Q: Which surface of the target does this nanobody cover? The target is the NTP pyrophosphohydrolase MazG putative catalytic core domain-containing protein, possibly just one domain of it, with this sequence: MKLDITALQKEVYANKVAHHFNTTDTNFELLLMHGEMTELFHAILNKDQTNVQEEMADVAIYLLGLAEIMHVDLGQAIVDKLAIDEQRVYTADGRKHLKGQE
The starting nanobody is: QVQLVESGGGLVQAGGSLRLSCAASGRTFNVGLVGWFRQAQGKEREFVATILWRGDSSYYTNSVKGRFTISRDDATNTVYLQMNSLKPEDTAIYYCAAMDRGQQRGAGDTEAWAYWGQGTQVTVSS

Here is the predicted structure of the unmutated complex.
Amino acid sequence: MKLDITALQKEVYANKVAHHFNTTDTNFELLLMHGEMTELFHAILNKDQTNVQEEMADVAIYLLGLAEIMHVDLGQAIVDKLAIDEQRVYTADGRKHLKGQE
Amino acid sequence: QVQLVESGGGLVQAGGSLRLSCAASGRTFNVGLVGWFRQAQGKEREFVATILWRGDSSYYTNSVKGRFTISRDDATNTVYLQMNSLKPEDTAIYYCAAMDRGQQRGAGDTEAWAYWGQGTQVTVSS
């Protein structure tokens, strides 16, 4: 079964509303997300695979919630960005430019 | 199970500085945030600032932004609030508080903060 990113971000937001979680202060959500990123970093360093999975999910859930709070369709944004990146060409020095630009 | 002990309060003239300390002990492994609230006479407790217990990122209420700095010392499990350019309206009892990881209520929601210190008085005279 395939996941629907657009549906997931709405589900995350609905859960925040139902539990009276923060849905308005985007800077505080970023702080909380930084906290989970730090925990993911430590889980990787400690080779704790179960905790890595949980912390990755936590980071993703915060990002999905933030997307809904900020009115971003994250799934569409990812698809659009992947299409742009697929068209990019890198030079030997690692610089980026779009295909067909000269 | 988490104990918080504040210190550093006192009387200071407007424009002056104070540094508050909050020493944390006990079972701190599940703490996500440590922060400061303040309560002026006749008012509700209000959020001031917070910092990740494990990390360097911080968050401030608008009225103290640029004047107060929250920081943490891993070696001593202590969180500091450096208060500069103090004003009479900063007069309050300052409380240290801690929030467990996974709590997602807003910073100003006192119900989100599971552990509280006993408070330290800060008085800013004209």

A: It covers a mostly helical surface with a loop at one edge. The target's F28, L31 and L32 give it a greasy centre. Around them lie acidic residues (E36, E39, E55, D58), two histidines (H34, H42), and K16, near the loop that runs from H20 to D25. Residues are counted straight along each chain, not by an antibody scheme. Structures and outcomes alike are computed, not measured: each verdict on binding rests on a model's estimate of the interface.

Q: How does the starting nanobody meet that surface?

A: In CDR1, L33 sits on the target's F28 and L31. In CDR2, L52 covers L31, H34 and G35, R54 forms a salt bridge with E39, S57 hydrogen-bonds to H34, and Y59 hydrogen-bonds to D25. In CDR3, R101 pairs with E36, E39 and E55, Q104 hydrogen-bonds to K16, and A107 rests on F28. This design is the first incumbent.

Q: The first step is one swap in CDR3, A107P. What does it do?

A: It ranks better, so P107 joins the incumbent. Alanine touches the target's F28, and proline touches the same residue. The contact list therefore doesn't explain the gain. Proline's larger nonpolar surface and stiffer backbone may help, but that is only an inference.

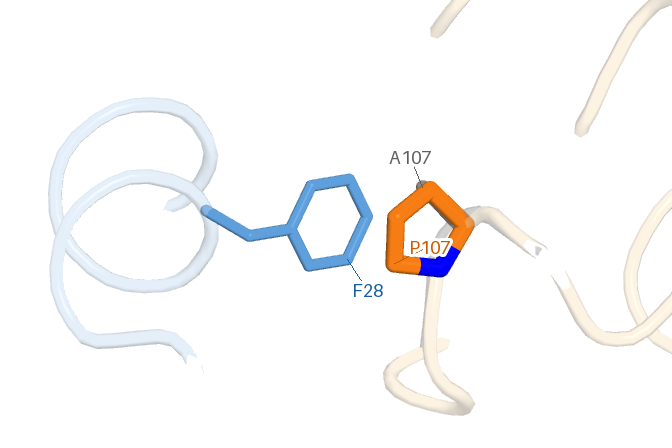
A107P beside the target's F28, with the old side chain in gray, the new one in orange and the target in blue. Here and below, any dashes link polar atoms that lie close in one sampled model; a bond that most other predictions lack is treated as absent in the text.

Q: Next, at the same position, P107M. Does a longer, flexible side chain change the ranking?

A: Hardly: it ranks about level, and the incumbent keeps P107. M107 still lies against F28, and the binder's M99 now reaches F28 too. Against that, Y59 loses its hydrogen bond to the target's D25 and its contact with F28. The new greasy contact and the lost polar one may roughly cancel.

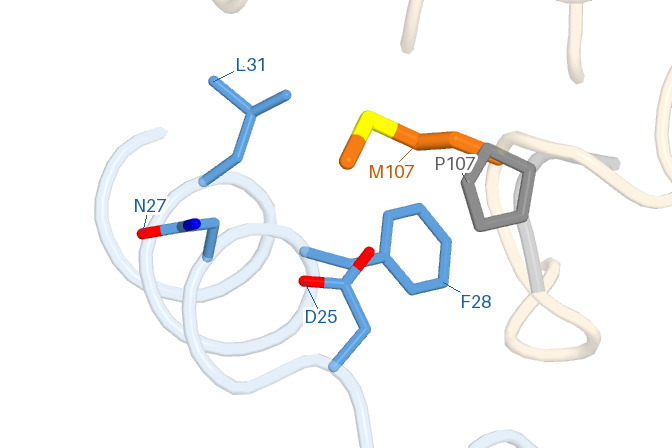
P107M, with the target's D25, N27, F28 and L31.

Q: And P107E, which puts a negative charge there?

A: This one is expected to be a far weaker binder, and the incumbent stays. Proline's contact with F28 gives way to a glutamate that the model can't place with confidence. A likely reason is that a charged side chain gains little from greasy F28, and the nearby D25 is negative as well.

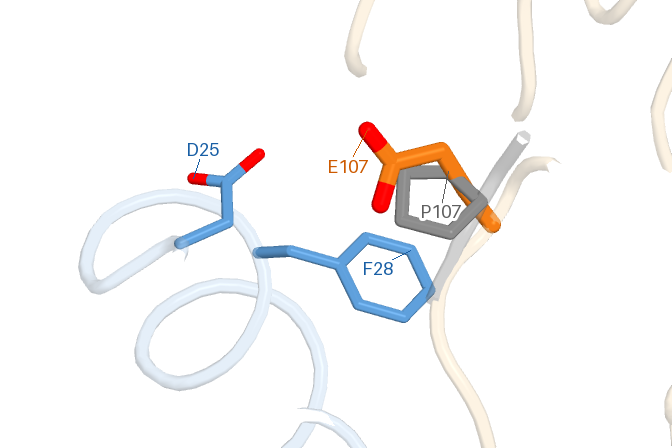
P107E, with the target's D25 and F28.

Q: The next step makes three swaps: R54L and S57A in CDR2, and G106A in CDR3. How does the set fare?

A: It is a poorer predicted binder, so none of the three is kept. R54 bridges to the target's E39 and touches H42; L54 keeps H42 and adds T38 but has no charge to offer E39. A57 still touches H34 without the serine's hydrogen bond. Position 106 only grazes the target either way. Lost polar bonding probably contributes, though the step can't say which swap costs most.

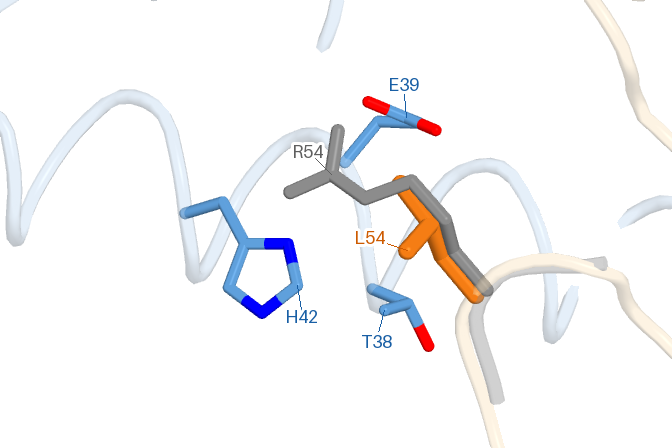
R54L, with the target's T38, E39 and H42.

Q: Now L33F in CDR1, over the greasy centre. Is an aromatic ring welcome?

A: Predicted affinity decreases by a large margin, and L33 stays. Leucine rests on the target's F28 and L31, whereas the phenylalanine has no dependable position in the model. The ring is just as nonpolar but bulkier, so a poor fit in a filled space is the likelier explanation.

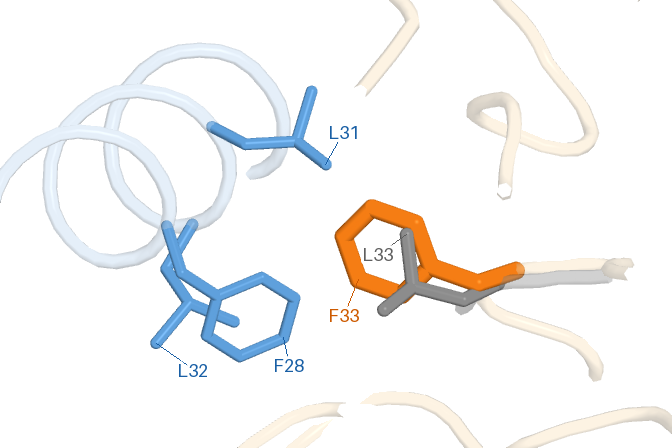
L33F, with the target's F28, L31 and L32.

Q: Another set of three: S57Y in CDR2, with R105I and P107W in CDR3. What happens?

A: The trio ranks worse and is dropped, even though W107 makes more contacts than proline does. It hydrogen-bonds to the target's D25 and covers N27, F28 and L31. Elsewhere, Y59 lets go of D25, L33 leaves F28, Y57 lacks serine's hydrogen bond to H34, and I105 swaps R105's contact with H20 for glancing touches. The large tryptophan may displace its neighbours, but the three swaps can't be separated.

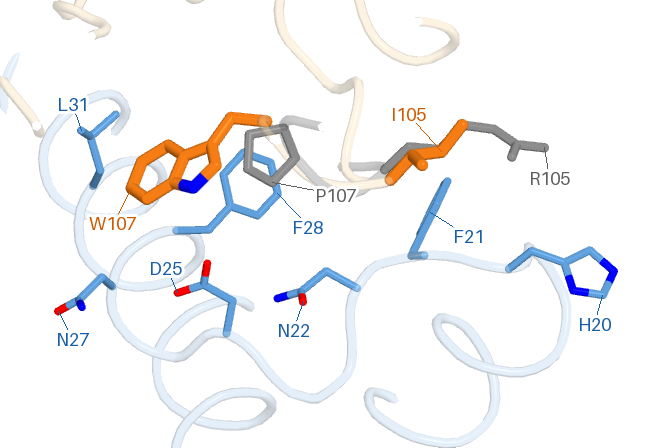
P107W and R105I, with the target's H20, F21, N22, D25, N27, F28 and L31.

Q: Then S58R and Y59F in CDR2, together with Q104F in CDR3?

A: The result is a far weaker predicted binder, and the incumbent is unchanged. None of the three new side chains is placed reliably. In the incumbent, S58 merely brushes L31, but Y59 hydrogen-bonds to the target's D25 and Q104 to K16. Phenylalanine's side chain can make neither bond, which may account for part of the drop; the share due to S58R is unknown.

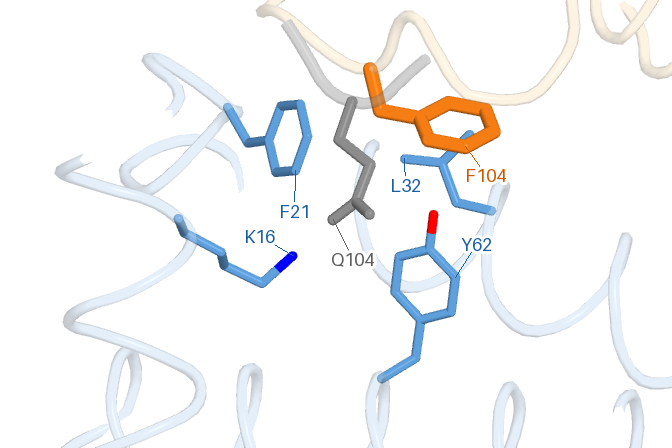
Q104F, with the target's K16, F21, L32 and Y62.

Q: R101L is a single swap in CDR3, at the residue facing several glutamates. Its effect?

A: It ranks worse, and R101 stays. The arginine forms salt bridges with the target's E36, E39 and E55. The leucine only touches E39. Since nothing else is changed, the loss can be put down to this swap, and the missing positive charge is the natural explanation.

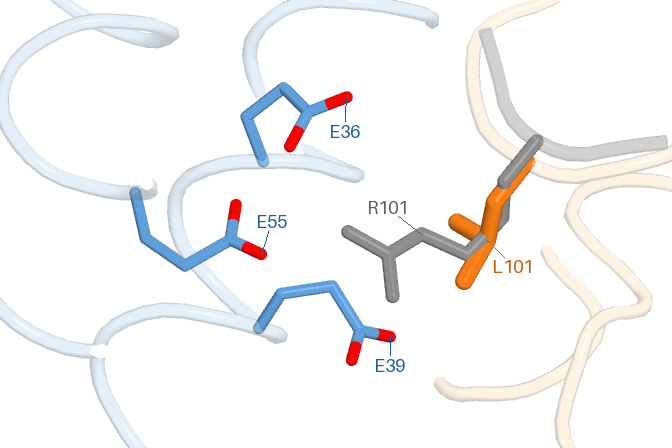
R101L, with the target's E36, E39 and E55.

Q: Two swaps now: S57M in CDR2 and M99K in CDR3. Do they help?

A: They do: the pair ranks better, and M57 and K99 both enter the incumbent. M57 gives up serine's hydrogen bond to H34 but spreads over the target's L30, L31 and H34. K99 grazes F28 much as M99 does, while R105 picks up a contact with F21. Greasy cover over the leucines may be worth more than the one hydrogen bond. Still, the swaps arrive together, so neither can claim the gain.

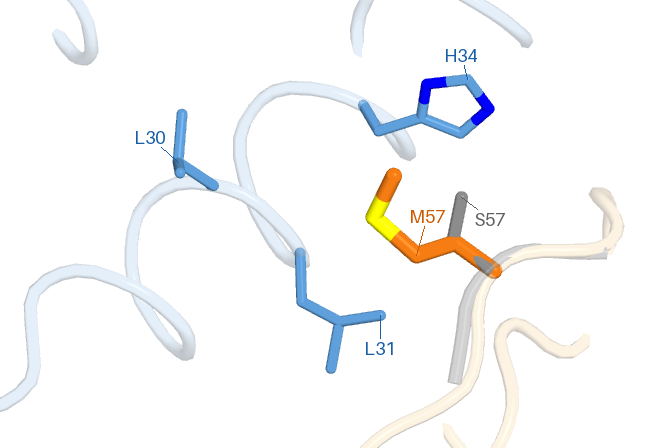
S57M, with the target's L30, L31 and H34.

Q: Next, L33I in CDR1 with G106R and P107S in CDR3?

A: Predicted affinity falls sharply, and all three are rejected. The model can't settle any of the new side chains, so the incumbent's contacts from L33 and P107 to the target's F28 are no longer dependable. Isoleucine is as greasy as leucine but differently shaped, and serine is small and polar. Either could hurt, as could the bulky, charged arginine; the step doesn't tell them apart.

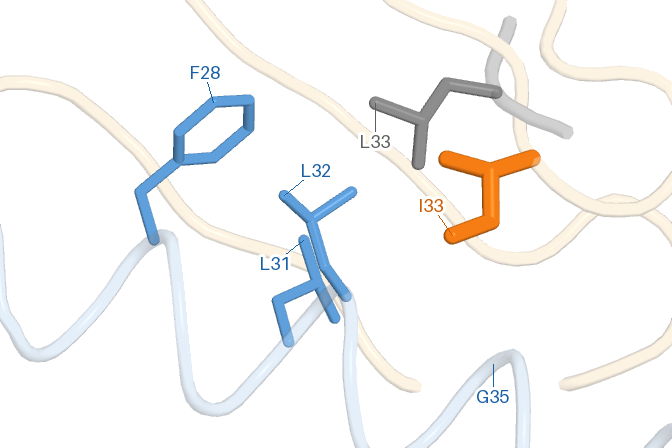
L33I, with the target's F28, L31, L32 and G35.

Q: Q104R changes one CDR3 residue. Can a longer polar side chain replace the glutamine?

A: Not according to the model: it ranks far worse, and Q104 remains. The arginine still touches the target's F21 and Y62, and the backbone hydrogen bonds with N22 survive. What disappears is the side chain's hydrogen bond to K16 and its contact with L32. Arginine and K16 are both positive, so repulsion is a reasonable inference.

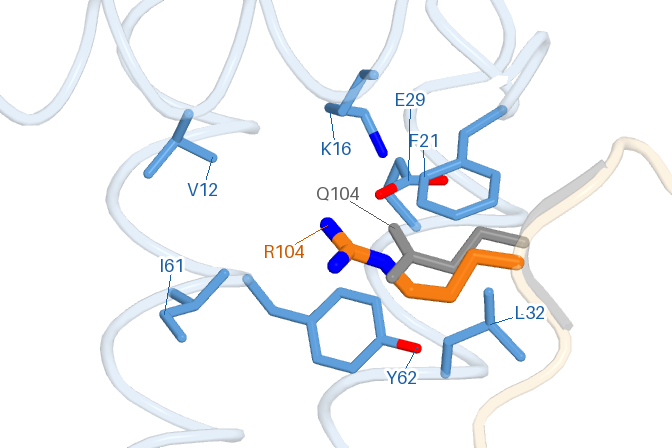
Q104R, with the target's V12, K16, F21, E29, L32, I61 and Y62.

Q: What about R54N and S58E in CDR2, alongside Q104M in CDR3?

A: The set is predicted to bind much more weakly, and the incumbent holds. All three new side chains lack a trustworthy position. The incumbent's R54 bridges to the target's E39, and its Q104 hydrogen-bonds to K16. Asparagine is uncharged and methionine can't stand in for the amide, so both anchors are probably weakened. How much each swap matters stays open.

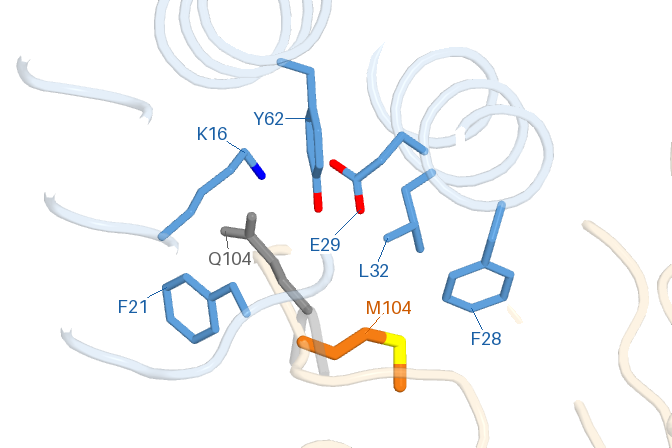
Q104M, with the target's K16, F21, F28, E29, L32 and Y62.

Q: Two CDR3 swaps follow, D100L and G102L, at positions with no steady contact. Any effect?

A: No real change in rank, so neither is adopted. L100 still finds nothing on the target. L102 does, lying against E36 and D58, but R101 loses its salt bridge with E39. A new contact offset by a lost charge pair would fit a level result.

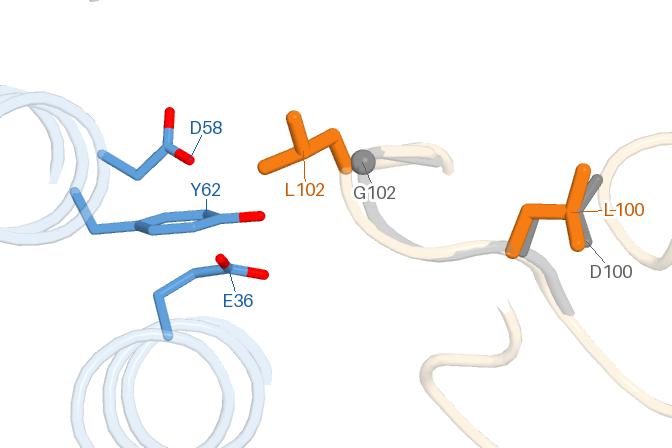
G102L and D100L, with the target's E36, D58 and Y62.

Q: G102L again, this time with S58T in CDR2?

A: This pair is a poorer predicted binder, and the incumbent stands. T58 brushes the target's L31 just as S58 does. L102 makes no steady contact here, and R101 again loses E39. That lost salt bridge may matter, but it also goes missing in the level-ranking step before, so it can't be the whole story.

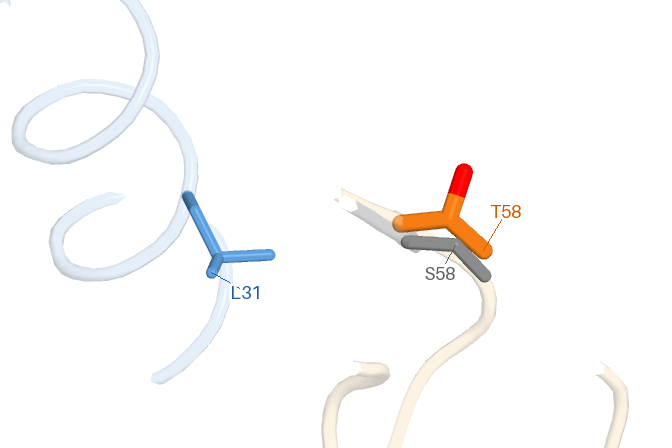
S58T, with the target's L31.

Q: And G102L with A112G, also in CDR3?

A: It ranks about the same, and the incumbent is kept. L102 only skims the target's F21, G112 touches nothing, as A112 did, and R105 drops its contact with F21. With so little altered at the interface, a level result isn't surprising.

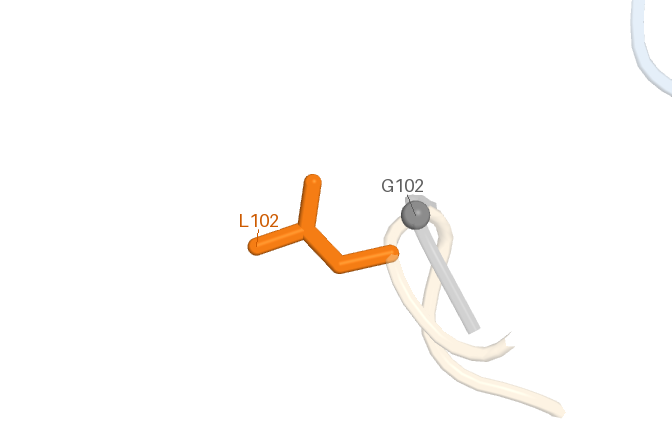
G102L, with no target residue close enough to be drawn.

Q: The same two swaps with E111L added, so G102L, E111L and A112G. What now?

A: The trio ranks better and becomes the incumbent. L102 now lies against the target's E36, D58 and Y62, and L33 gains L32, though R105 gives up F21. Compared with the previous step, only E111L is new, so it makes the difference in this setting. Yet L111 itself doesn't touch the target. Any help must be indirect, perhaps through how the loop settles, and the contacts don't show how.

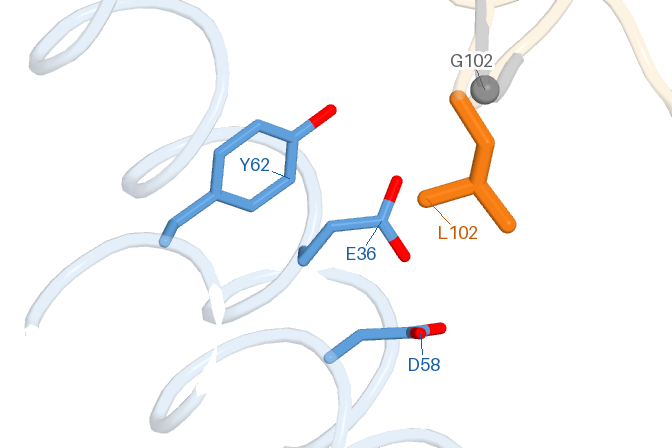
G102L, with the target's E36, D58 and Y62.

Q: Which design is best overall, then?

A: This last one, which ranks far better than the start. It carries S57M, M99K, G102L, A107P, E111L and A112G: QVQLVESGGGLVQAGGSLRLSCAASGRTFNVGLVGWFRQAQGKEREFVATILWRGDMSYYTNSVKGRFTISRDDATNTVYLQMNSLKPEDTAIYYCAAKDRLQQRGPGDTLGWAYWGQGTQVTVSS

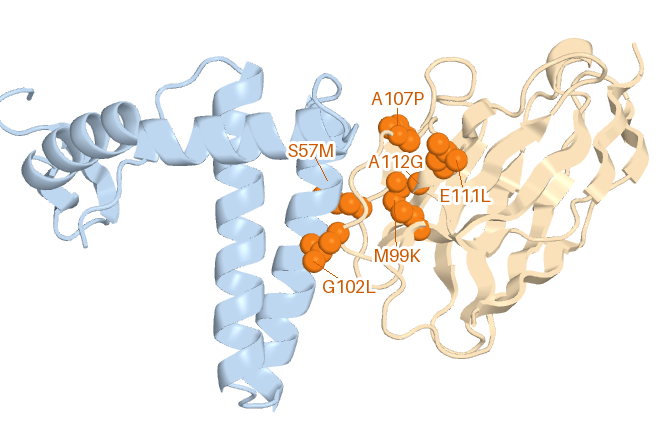
The whole final complex, with the target in pale blue, the binder in pale orange and the changed side chains as orange spheres.

Q: What does this target want from a binder?

A: The predictions favor a greasy core ringed by well-placed polar groups. At 33, keep leucine over the target's F28 and L31: phenylalanine alone ranks far worse, and isoleucine does so within a set. At 104, keep glutamine for K16. Arginine fails there on its own, and phenylalanine and methionine appear only in sets that rank far worse.

At 101, a positive charge suits the cluster of E36, E39 and E55. Arginine at 54 probably does similar work at E39, and tyrosine at 59 at D25, though their replacements were tried only in sets.

At 107, a compact nonpolar residue is favored. Proline beats alanine, methionine matches proline, and glutamate is best avoided. At 57, methionine looks useful over L31 and H34, but its gain is shared with M99K. Leucine at 102 helps only in some company, so its value depends on the rest of CDR3. L52 covers L31, H34 and G35 throughout, but no swap tests it.

Above all, avoid trading a charge or hydrogen bond that already has a partner for plain grease, and don't assume that more contacts mean a better predicted binder.